# Edits to a minibinder for a nucleoid-associated protein

The target is a nucleoid-associated protein from Bacteroidota.

Target sequence: MFGNQNMQDMMAKLQEMQGAVEDSKKRLENIYVKGDALEGKIRFVLDGNRQLKELFIDDEIMKQTPKEEIIQNLIDAFNKAIKDADHVNENEMKSTAFNIIPGMGK

Starting binder: MSRLKEIIRAAIRMEKDEFDAWLKENGYIYEVEGNAITVYGKPDDDVDLDEPLAEFEFGDDGTLVIDINN

A model of the two together, with the target as the first chain:
Amino acid sequence: MFGNQNMQDMMAKLQEMQGAVEDSKKRLENIYVKGDALEGKIRFVLDGNRQLKELFIDDEIMKQTPKEEIIQNLIDAFNKAIKDADHVNENEMKSTAFNIIPGMGK
Amino acid sequence: MSRLKEIIRAAIRMEKDEFDAWLKENGYIYEVEGNAITVYGKPDDDVDLDEPLAEFEFGDDGTLVIDINN
């Protein structure tokens, strides 16, 4: 192995990765993904870190739609919205890893 | 890679004007309205103007809101 220079270079890259991941998490807090069901009568907003920020359910649906149907639509819409948020998160984290260690964030 | 995945990867790393330029350079069919950009696809796709791939709203405060239409 080649002396202290290769070790120092590797350690610097690991520290840089840690900092970059923290920066990515902060950036992802400002990216939002919308989801909806029942033609907009149920709406979600999640951030890029997969945190649910808003949930809206129209008053009419609450009165006229069976509870079991509301629950199933909420489950289905949330699962889709979380997958969309995962795509945003993965793309950010892969780009972050690639900028530091090319080929790693592929 | 799907076009949606490529578009999202570009949008989350760019400011509005950069994303606009990137879409034009890559030949996407899209609309700009204020701070919102709606992306439909490419000319060789079977594009439906009533069903965009996604809508991107670039807030003045640095936020980005993505609405993936499916």

All structures and binding effects here are predicted by computation, and none is measured.

## 1. Ile8Phe, Thr63Lys and Ile66Met

Ile8, in the binder's first helix, rests on target Val88. In its fourth strand, Thr63 touches target Tyr32, and Ile66 forms backbone hydrogen bonds with target Tyr32 and Lys34. If these edits were made, would binding suffer?

Prediction: Yes, severely. No reliable bound arrangement emerges. Larger side chains may crowd the interface, but no single edit can be blamed. The starting binder remains the current lead.

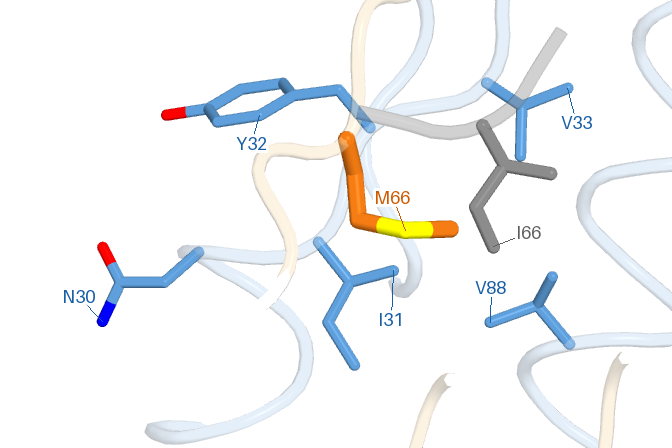
Ile66Met overlaid on the earlier pose near target Ile31, Tyr32 and Val88, with the old side chain gray, the new one orange and target residues blue. Throughout, dashed lines are the polar contacts of just the one model drawn; the text goes by what most predictions agree on, which may be fewer bonds.

## 2. Arg13Asn

In the binder's first helix, Arg13 forms a salt bridge with target Glu92, hydrogen-bonds to its backbone and to Thr96, and touches Ser95. It also lies near the target's similarly positive Arg27. What does asparagine do to the strength of the complex?

Prediction: Nothing notable, so the current lead stays. Asn13 only grazes target Glu92 and Ser95. Relief from charge repulsion may offset the lost bonds.

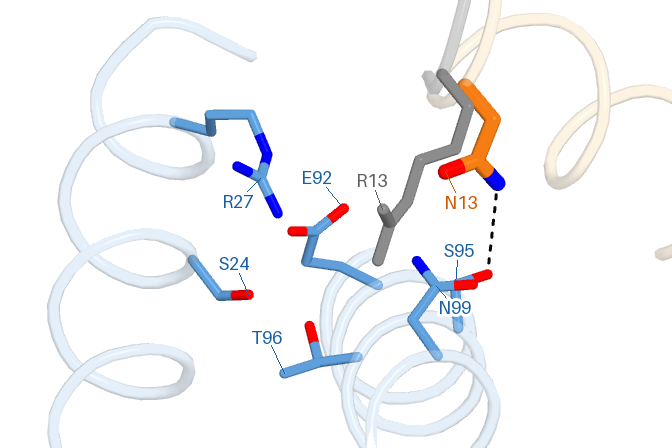
Arg13Asn beside target Arg27, Glu92, Ser95 and Thr96.

## 3. Lys5Glu, Lys42Arg and Thr63Ser

Binder Lys5, in the first helix, sits near the like charge of target Lys94. Binder loop residue Lys42 has no lasting target contact, while Thr63 touches target Tyr32. Gain, loss or no change?

Prediction: Gain. This mutant becomes the current lead, and all three edits carry forward. Glu5 rests against target Asn91, Ser63 still touches Tyr32, and Arg42 stays unengaged. Some contacts disappear, including the backbone bond from Ile66 to target Lys34. Removing the repulsion between lysines plausibly helps, though that edit is not tested alone.

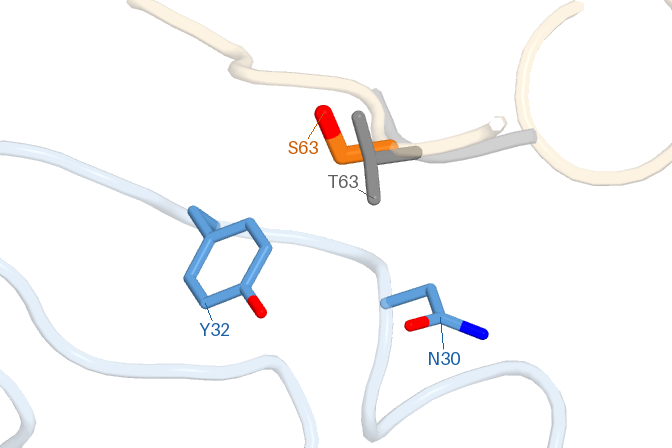
Thr63Ser beside target Asn30 and Tyr32.

## 4. Arg13Tyr, Leu64Gly and Val65Ile

Binder Arg13 pairs with target Glu92. In the fourth strand, Leu64 bonds backbone to backbone with target Asn30 and Tyr32, and Val65 lies against target Tyr32 and Lys34. Would these edits hurt binding?

Prediction: Yes. The binder docks differently, with Tyr13 against target Arg43 and Phe56, Gly64 bonded to the backbone of target Lys34, and Ile65 making only glancing contacts. Flexible glycine may loosen the strand, although the edits cannot be separated.

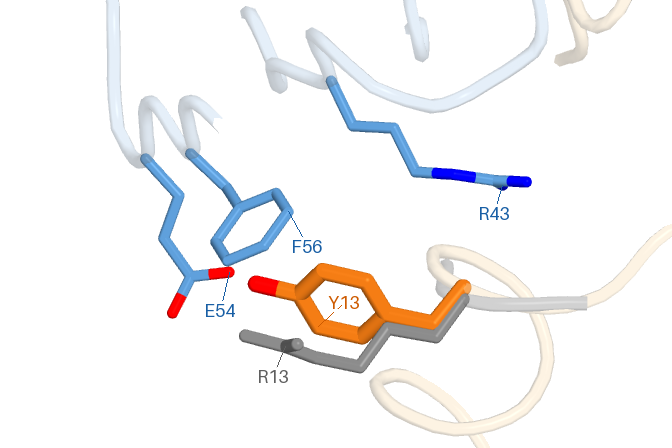
Arg13Tyr near target Arg43, Glu54 and Phe56, with the old binder overlaid on the new pose.

## 5. Arg9Val, Ile66Phe and Asn70Arg

Arg9, in the binder's first helix, hydrogen-bonds to target Asn91. Ile66 rests on target Ile31, and the terminal Asn70 brushes target Lys80 and Asp84. What do these edits do to the complex?

Prediction: They weaken it greatly, leaving no dependable docking. Valine cannot make arginine's side-chain hydrogen bond, phenylalanine may be too bulky, and Arg70 may repel nearby target lysines. Any of these could contribute.

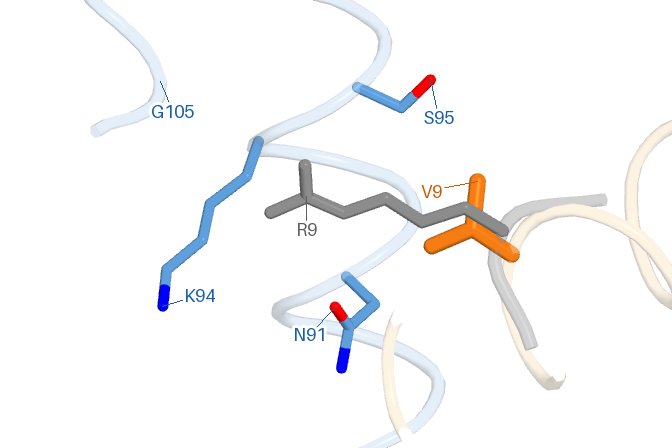
Arg9Val overlaid on the earlier pose near target Asn91, Lys94 and Ser95.

## 6. Arg13Gly

Binder Arg13 lies against target Arg27 and bonds with Glu92 and Thr96. Gain, loss or no change from removing its side chain?

Prediction: Loss. Gly13 makes no lasting contact, although binder Ile8 now meets target Val88. Since asparagine is tolerated in the starting binder, the missing salt bridge is probably only part of the explanation. Glycine also offers no polar side chain and tends to destabilize helices.

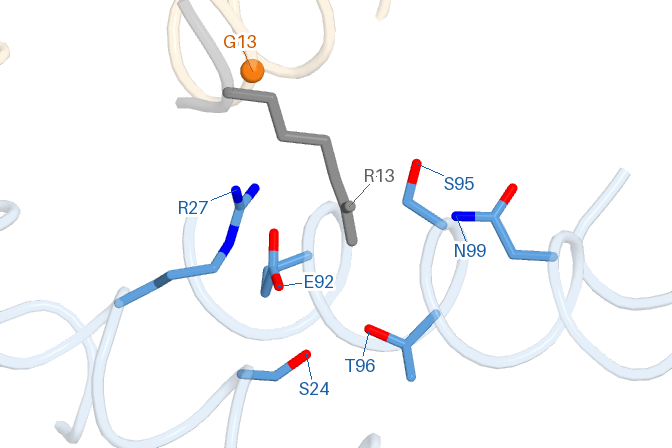
Arg13Gly beside target Arg27, Glu92 and Thr96.

## 7. Glu5Lys, Arg13Phe and Met14Asn

Binder Glu5 touches target Asn91, Arg13 bonds with target Glu92 and Thr96, and the loop residue Met14 has no regular partner on the target. If all three were changed, would binding suffer?

Prediction: Yes, badly. Lys5 forms a salt bridge with target Glu90, and Phe13 lies on target Glu92 and Ser95, while binder Ile12 loses contact with Glu92. A nonpolar ring may suit this polar patch poorly, but the other edits may share the cost.

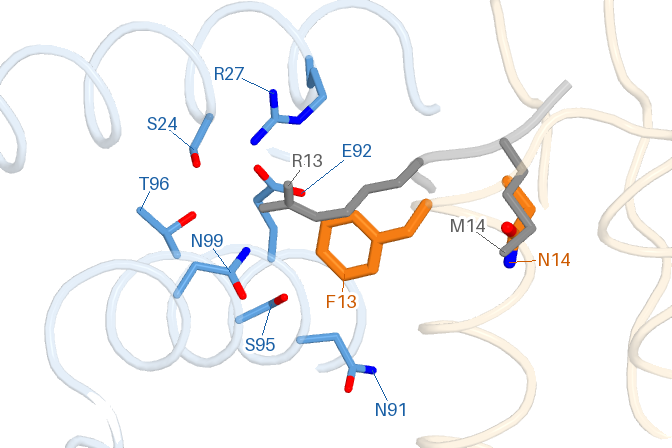
Arg13Phe and Met14Asn near target Arg27, Glu92 and Ser95.

## 8. Ser63Val, Leu64Ile and Ile66Arg

Along the binder's fourth strand, Ser63 touches target Tyr32, Leu64 pairs with the target backbone, and Ile66 does likewise while resting on target Ile31. What do these edits do to binding strength?

Prediction: They reduce it sharply, and the binder cannot be placed with confidence. A charged arginine against hydrophobic target Ile31 is one possible cause, though the neighboring edits could matter too.

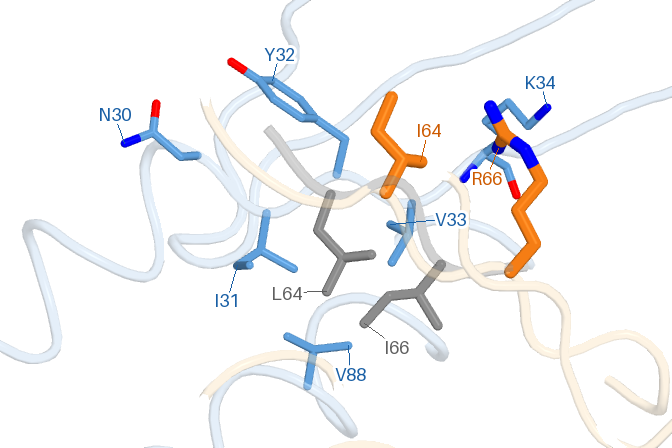
Leu64Ile and Ile66Arg overlaid on the earlier pose near target Ile31, Tyr32 and Val88.

## 9. Leu64Ser, Val65Met and Ile68Val

Binder Leu64 bonds to target Asn30 and Tyr32, and Val65 touches target Tyr32 and Lys34. Further along the strand, Ile68 rests on target Asp84 and bonds through its backbone to Lys80. Gain, loss or no change?

Prediction: A large loss, with no convincing bound structure. Shrinking positions 64 and 68 removes hydrophobic surface that may hold the strand in place, but their roles are not isolated.

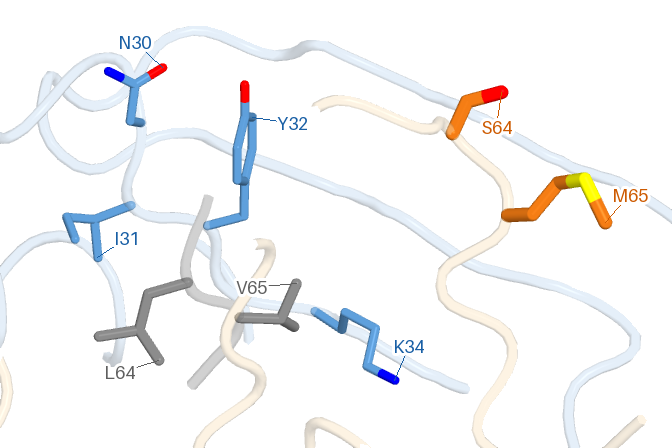
Leu64Ser and Val65Met overlaid on the earlier pose near target Ile31, Tyr32 and Lys34.

## 10. Arg9Asn, Leu64Tyr and Val65Trp

Binder Arg9 bonds to target Asn91 beside the positive Lys94. Binder Leu64 and Val65 lie along the target strand around Tyr32. Would binding suffer from these edits?

Prediction: No, it would hold steady, and the current lead is kept. Asn9 hydrogen-bonds to target Asn91 and Ser95. Tyr64 retains the backbone pairing and touches target Ile31, while Trp65 covers target Tyr32, Lys34 and Val45. Glu5 gains a salt bridge to target Lys94, but Arg13 loses its bond to target Thr96. Gains and losses may cancel.

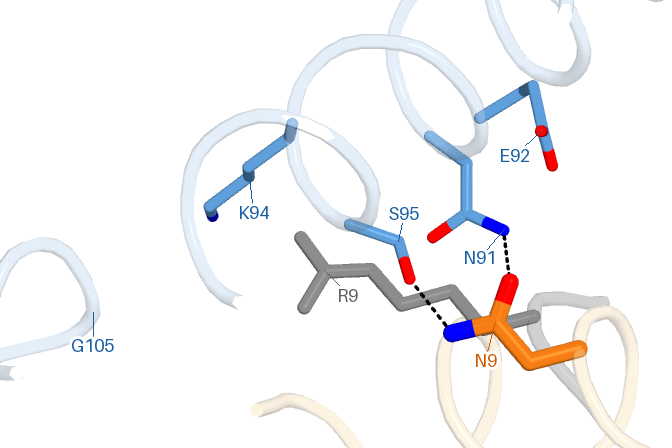
Arg9Asn beside target Asn91, Lys94 and Ser95.

## 11. Arg13Phe

Binder Arg13 supplies polar partners for target Glu92 and Thr96. What does phenylalanine alone do to the strength of the complex?

Prediction: It weakens it. Phe13 lies against target Glu92 and Ser95 without bonding to them, and Glu5 leaves target Asn91. Unlike arginine or asparagine, the ring has no polar group to compensate for the water it probably displaces.

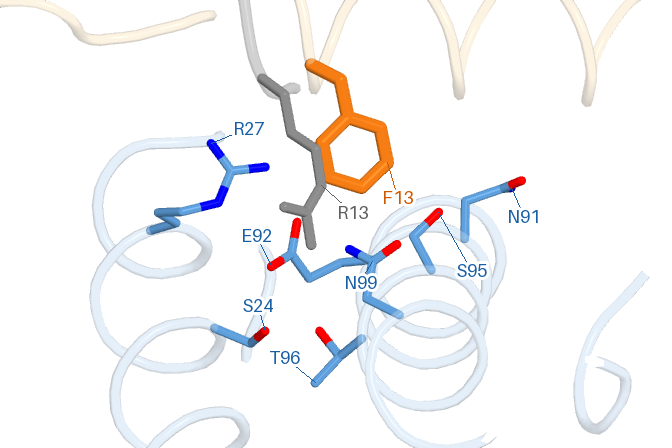
Arg13Phe beside target Glu92, Ser95 and Thr96.

## 12. Arg13Phe, Glu33Ala and Ile66Val

Binder Arg13 pairs with target Glu92, and Ile66 rests on target Ile31. Glu33, in the binder's first strand, makes no persistent target contact. Gain, loss or no change?

Prediction: Loss. Phe13 touches target Arg27, Glu92 and Ser95. Val66 keeps the backbone bond to target Tyr32 but contacts Val88 instead of Ile31. The outcome resembles Arg13Phe alone, suggesting that the other two edits have little net effect.

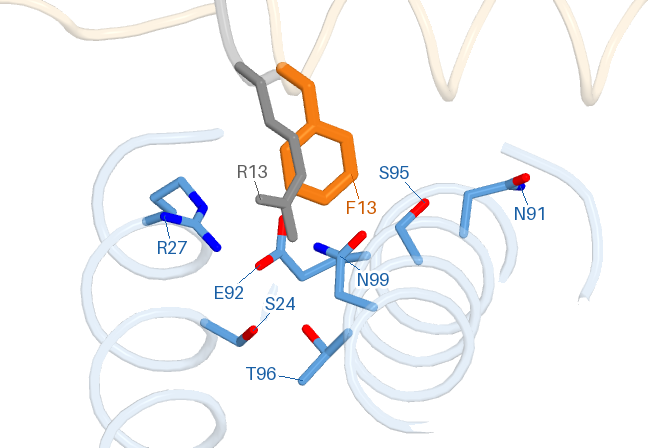
Arg13Phe near target Arg27, Glu92 and Ser95.

## 13. Asn70Asp

Asn70, in the loop that ends the binder, only skims target Lys80 and Asp84. If it became aspartate, would binding suffer?

Prediction: No, binding would improve greatly. This mutant becomes the current lead, and Asp70 carries forward. It forms a salt bridge with target Lys83. Aspartate is nearly the same size as asparagine, so the benefit probably comes from its charge, with attraction to the lysine outweighing repulsion from target Asp84.

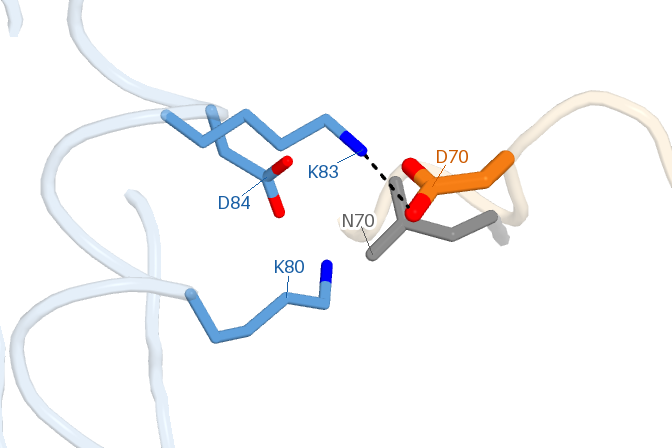
Asn70Asp beside target Lys80, Lys83 and Asp84.

## 14. Leu64His

Binder Leu64 rests on target Ile31 and pairs with the backbone of Asn30 and Tyr32. What does histidine do to the complex?

Prediction: It weakens it considerably. His64 keeps those contacts, but the binder shifts and Asp70 loses its salt bridge to target Lys83. The local contacts do not explain the loss. The more polar histidine may sit less comfortably on Ile31, with effects along the strand.

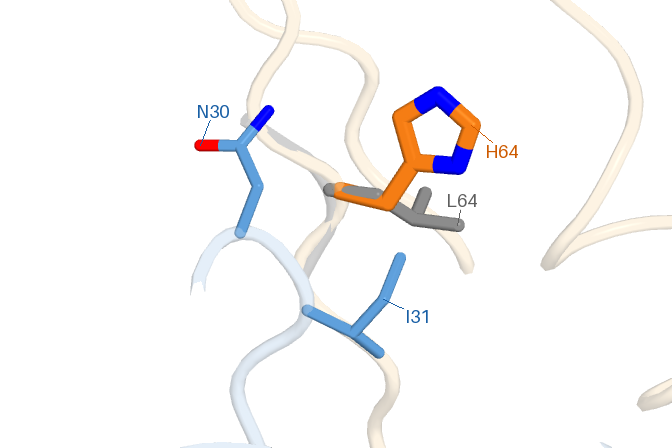
Leu64His beside target Asn30 and Ile31.

## 15. Ile68His

Binder Ile68 lies against Asp84 and His87 of a target helix, and its backbone bonds to target Lys80. Gain, loss or no change from histidine?

Prediction: A large loss. This edit alone leaves the binder's placement uncertain. A branched, hydrophobic side chain probably fits against the helix better than a flat, polar ring.

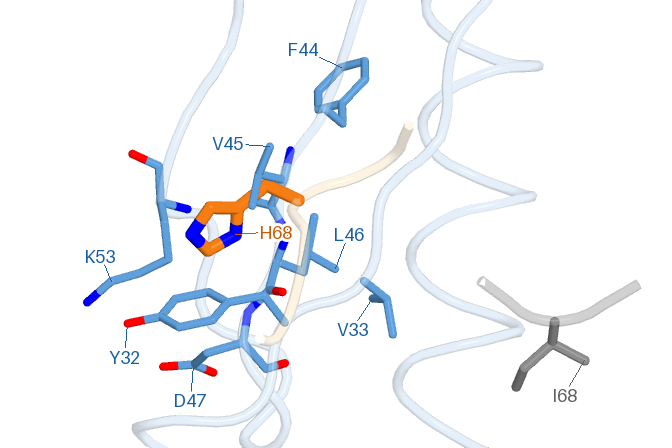
Ile68His overlaid on the earlier pose, with target Tyr32, Val33, Phe44 and Val45.

## 16. Gly62Asp, Ile66Tyr and Ile68Tyr

In the binder's fourth strand, Gly62 grazes target Asn30, Ile66 meets target Ile31, and Ile68 meets target Asp84 and His87. Would these edits hurt binding?

Prediction: Yes, severely, and no trustworthy complex results. The tyrosines may overfill spaces suited to isoleucine, although replacing glycine could also strain the backbone.

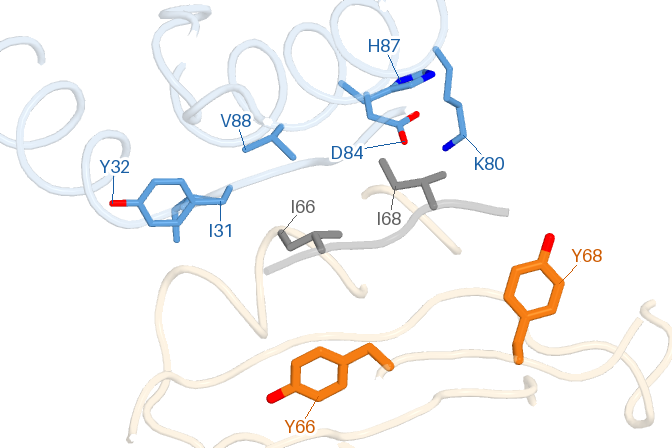
Ile66Tyr and Ile68Tyr overlaid on the earlier pose near target Ile31, Asp84, His87 and Val88.

## 17. Arg13Leu, Asp67Tyr and Ile68Phe

Binder Arg13 and Asp67 form salt bridges with target Glu92 and Lys80, respectively, and Ile68 rests on target Asp84 and His87. What do these edits do to binding strength?

Prediction: They lower it greatly. The binder shifts, leaving Leu13 unengaged, Tyr67 on target Ile31, and Phe68 on target Asn30 and Tyr32. Losing both charge pairs while adding bulk may dislodge the strand.

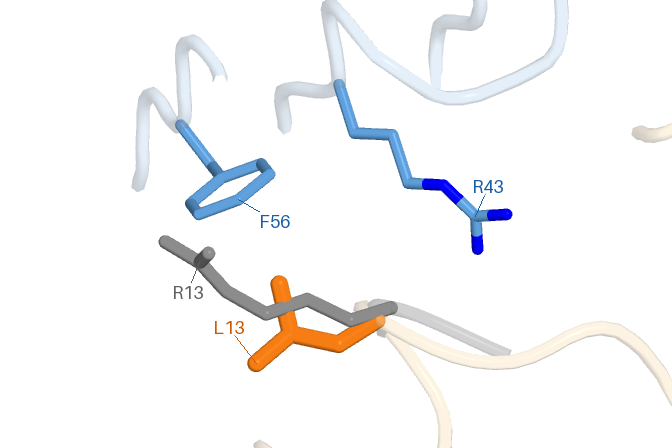
Arg13Leu with target Arg43 and Phe56, the old binder overlaid on the new pose.

## What the target wants from a binder

Mutant 13 ranks highest. It carries Lys5Glu, Lys42Arg, Thr63Ser and Asn70Asp, has a confidently modelled interface, and is predicted to bind far better than the starting binder.

Its sequence: MSRLEEIIRAAIRMEKDEFDAWLKENGYIYEVEGNAITVYGRPDDDVDLDEPLAEFEFGDDGSLVIDIND

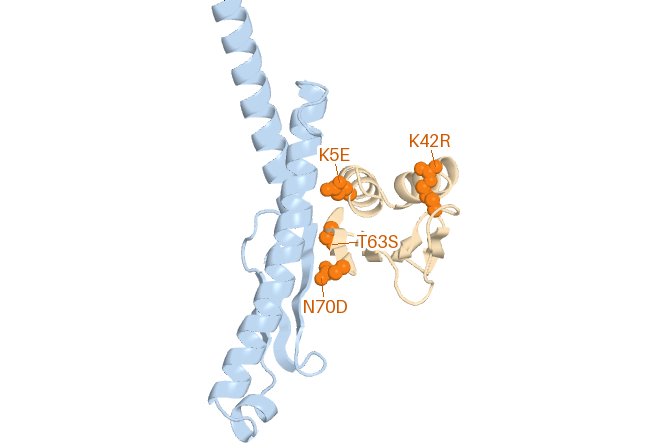
The final complex, with the target pale blue, the binder pale orange and side chains that differ from the start as orange spheres.

The predictions favor a binder strand that pairs with the backbone of target Asn30 and Tyr32, placing hydrophobic Leu64 and Ile66 on target Ile31, and Ile68 on target Asp84 and His87. Tyr64 and Trp65 are tolerated in one combination. Histidine at 64 or 68 is disfavored, as is every mutant with an aromatic residue at 66 or 68, or methionine or arginine at 66, though most include other edits.

At the binder's tail, they favor negative charge: Asp70 pairs with target Lys83, and Asp67 with target Lys80.

On the binder's first helix, they favor Ile8 and Ile12 packing amid polar side chains. Position 9 can hydrogen-bond to target Asn91 as arginine or asparagine, and glutamate appears preferable to lysine at 5, on evidence from combined edits. Position 13, facing target Glu92, does best with a polar residue such as arginine or asparagine, while glycine and phenylalanine are best avoided.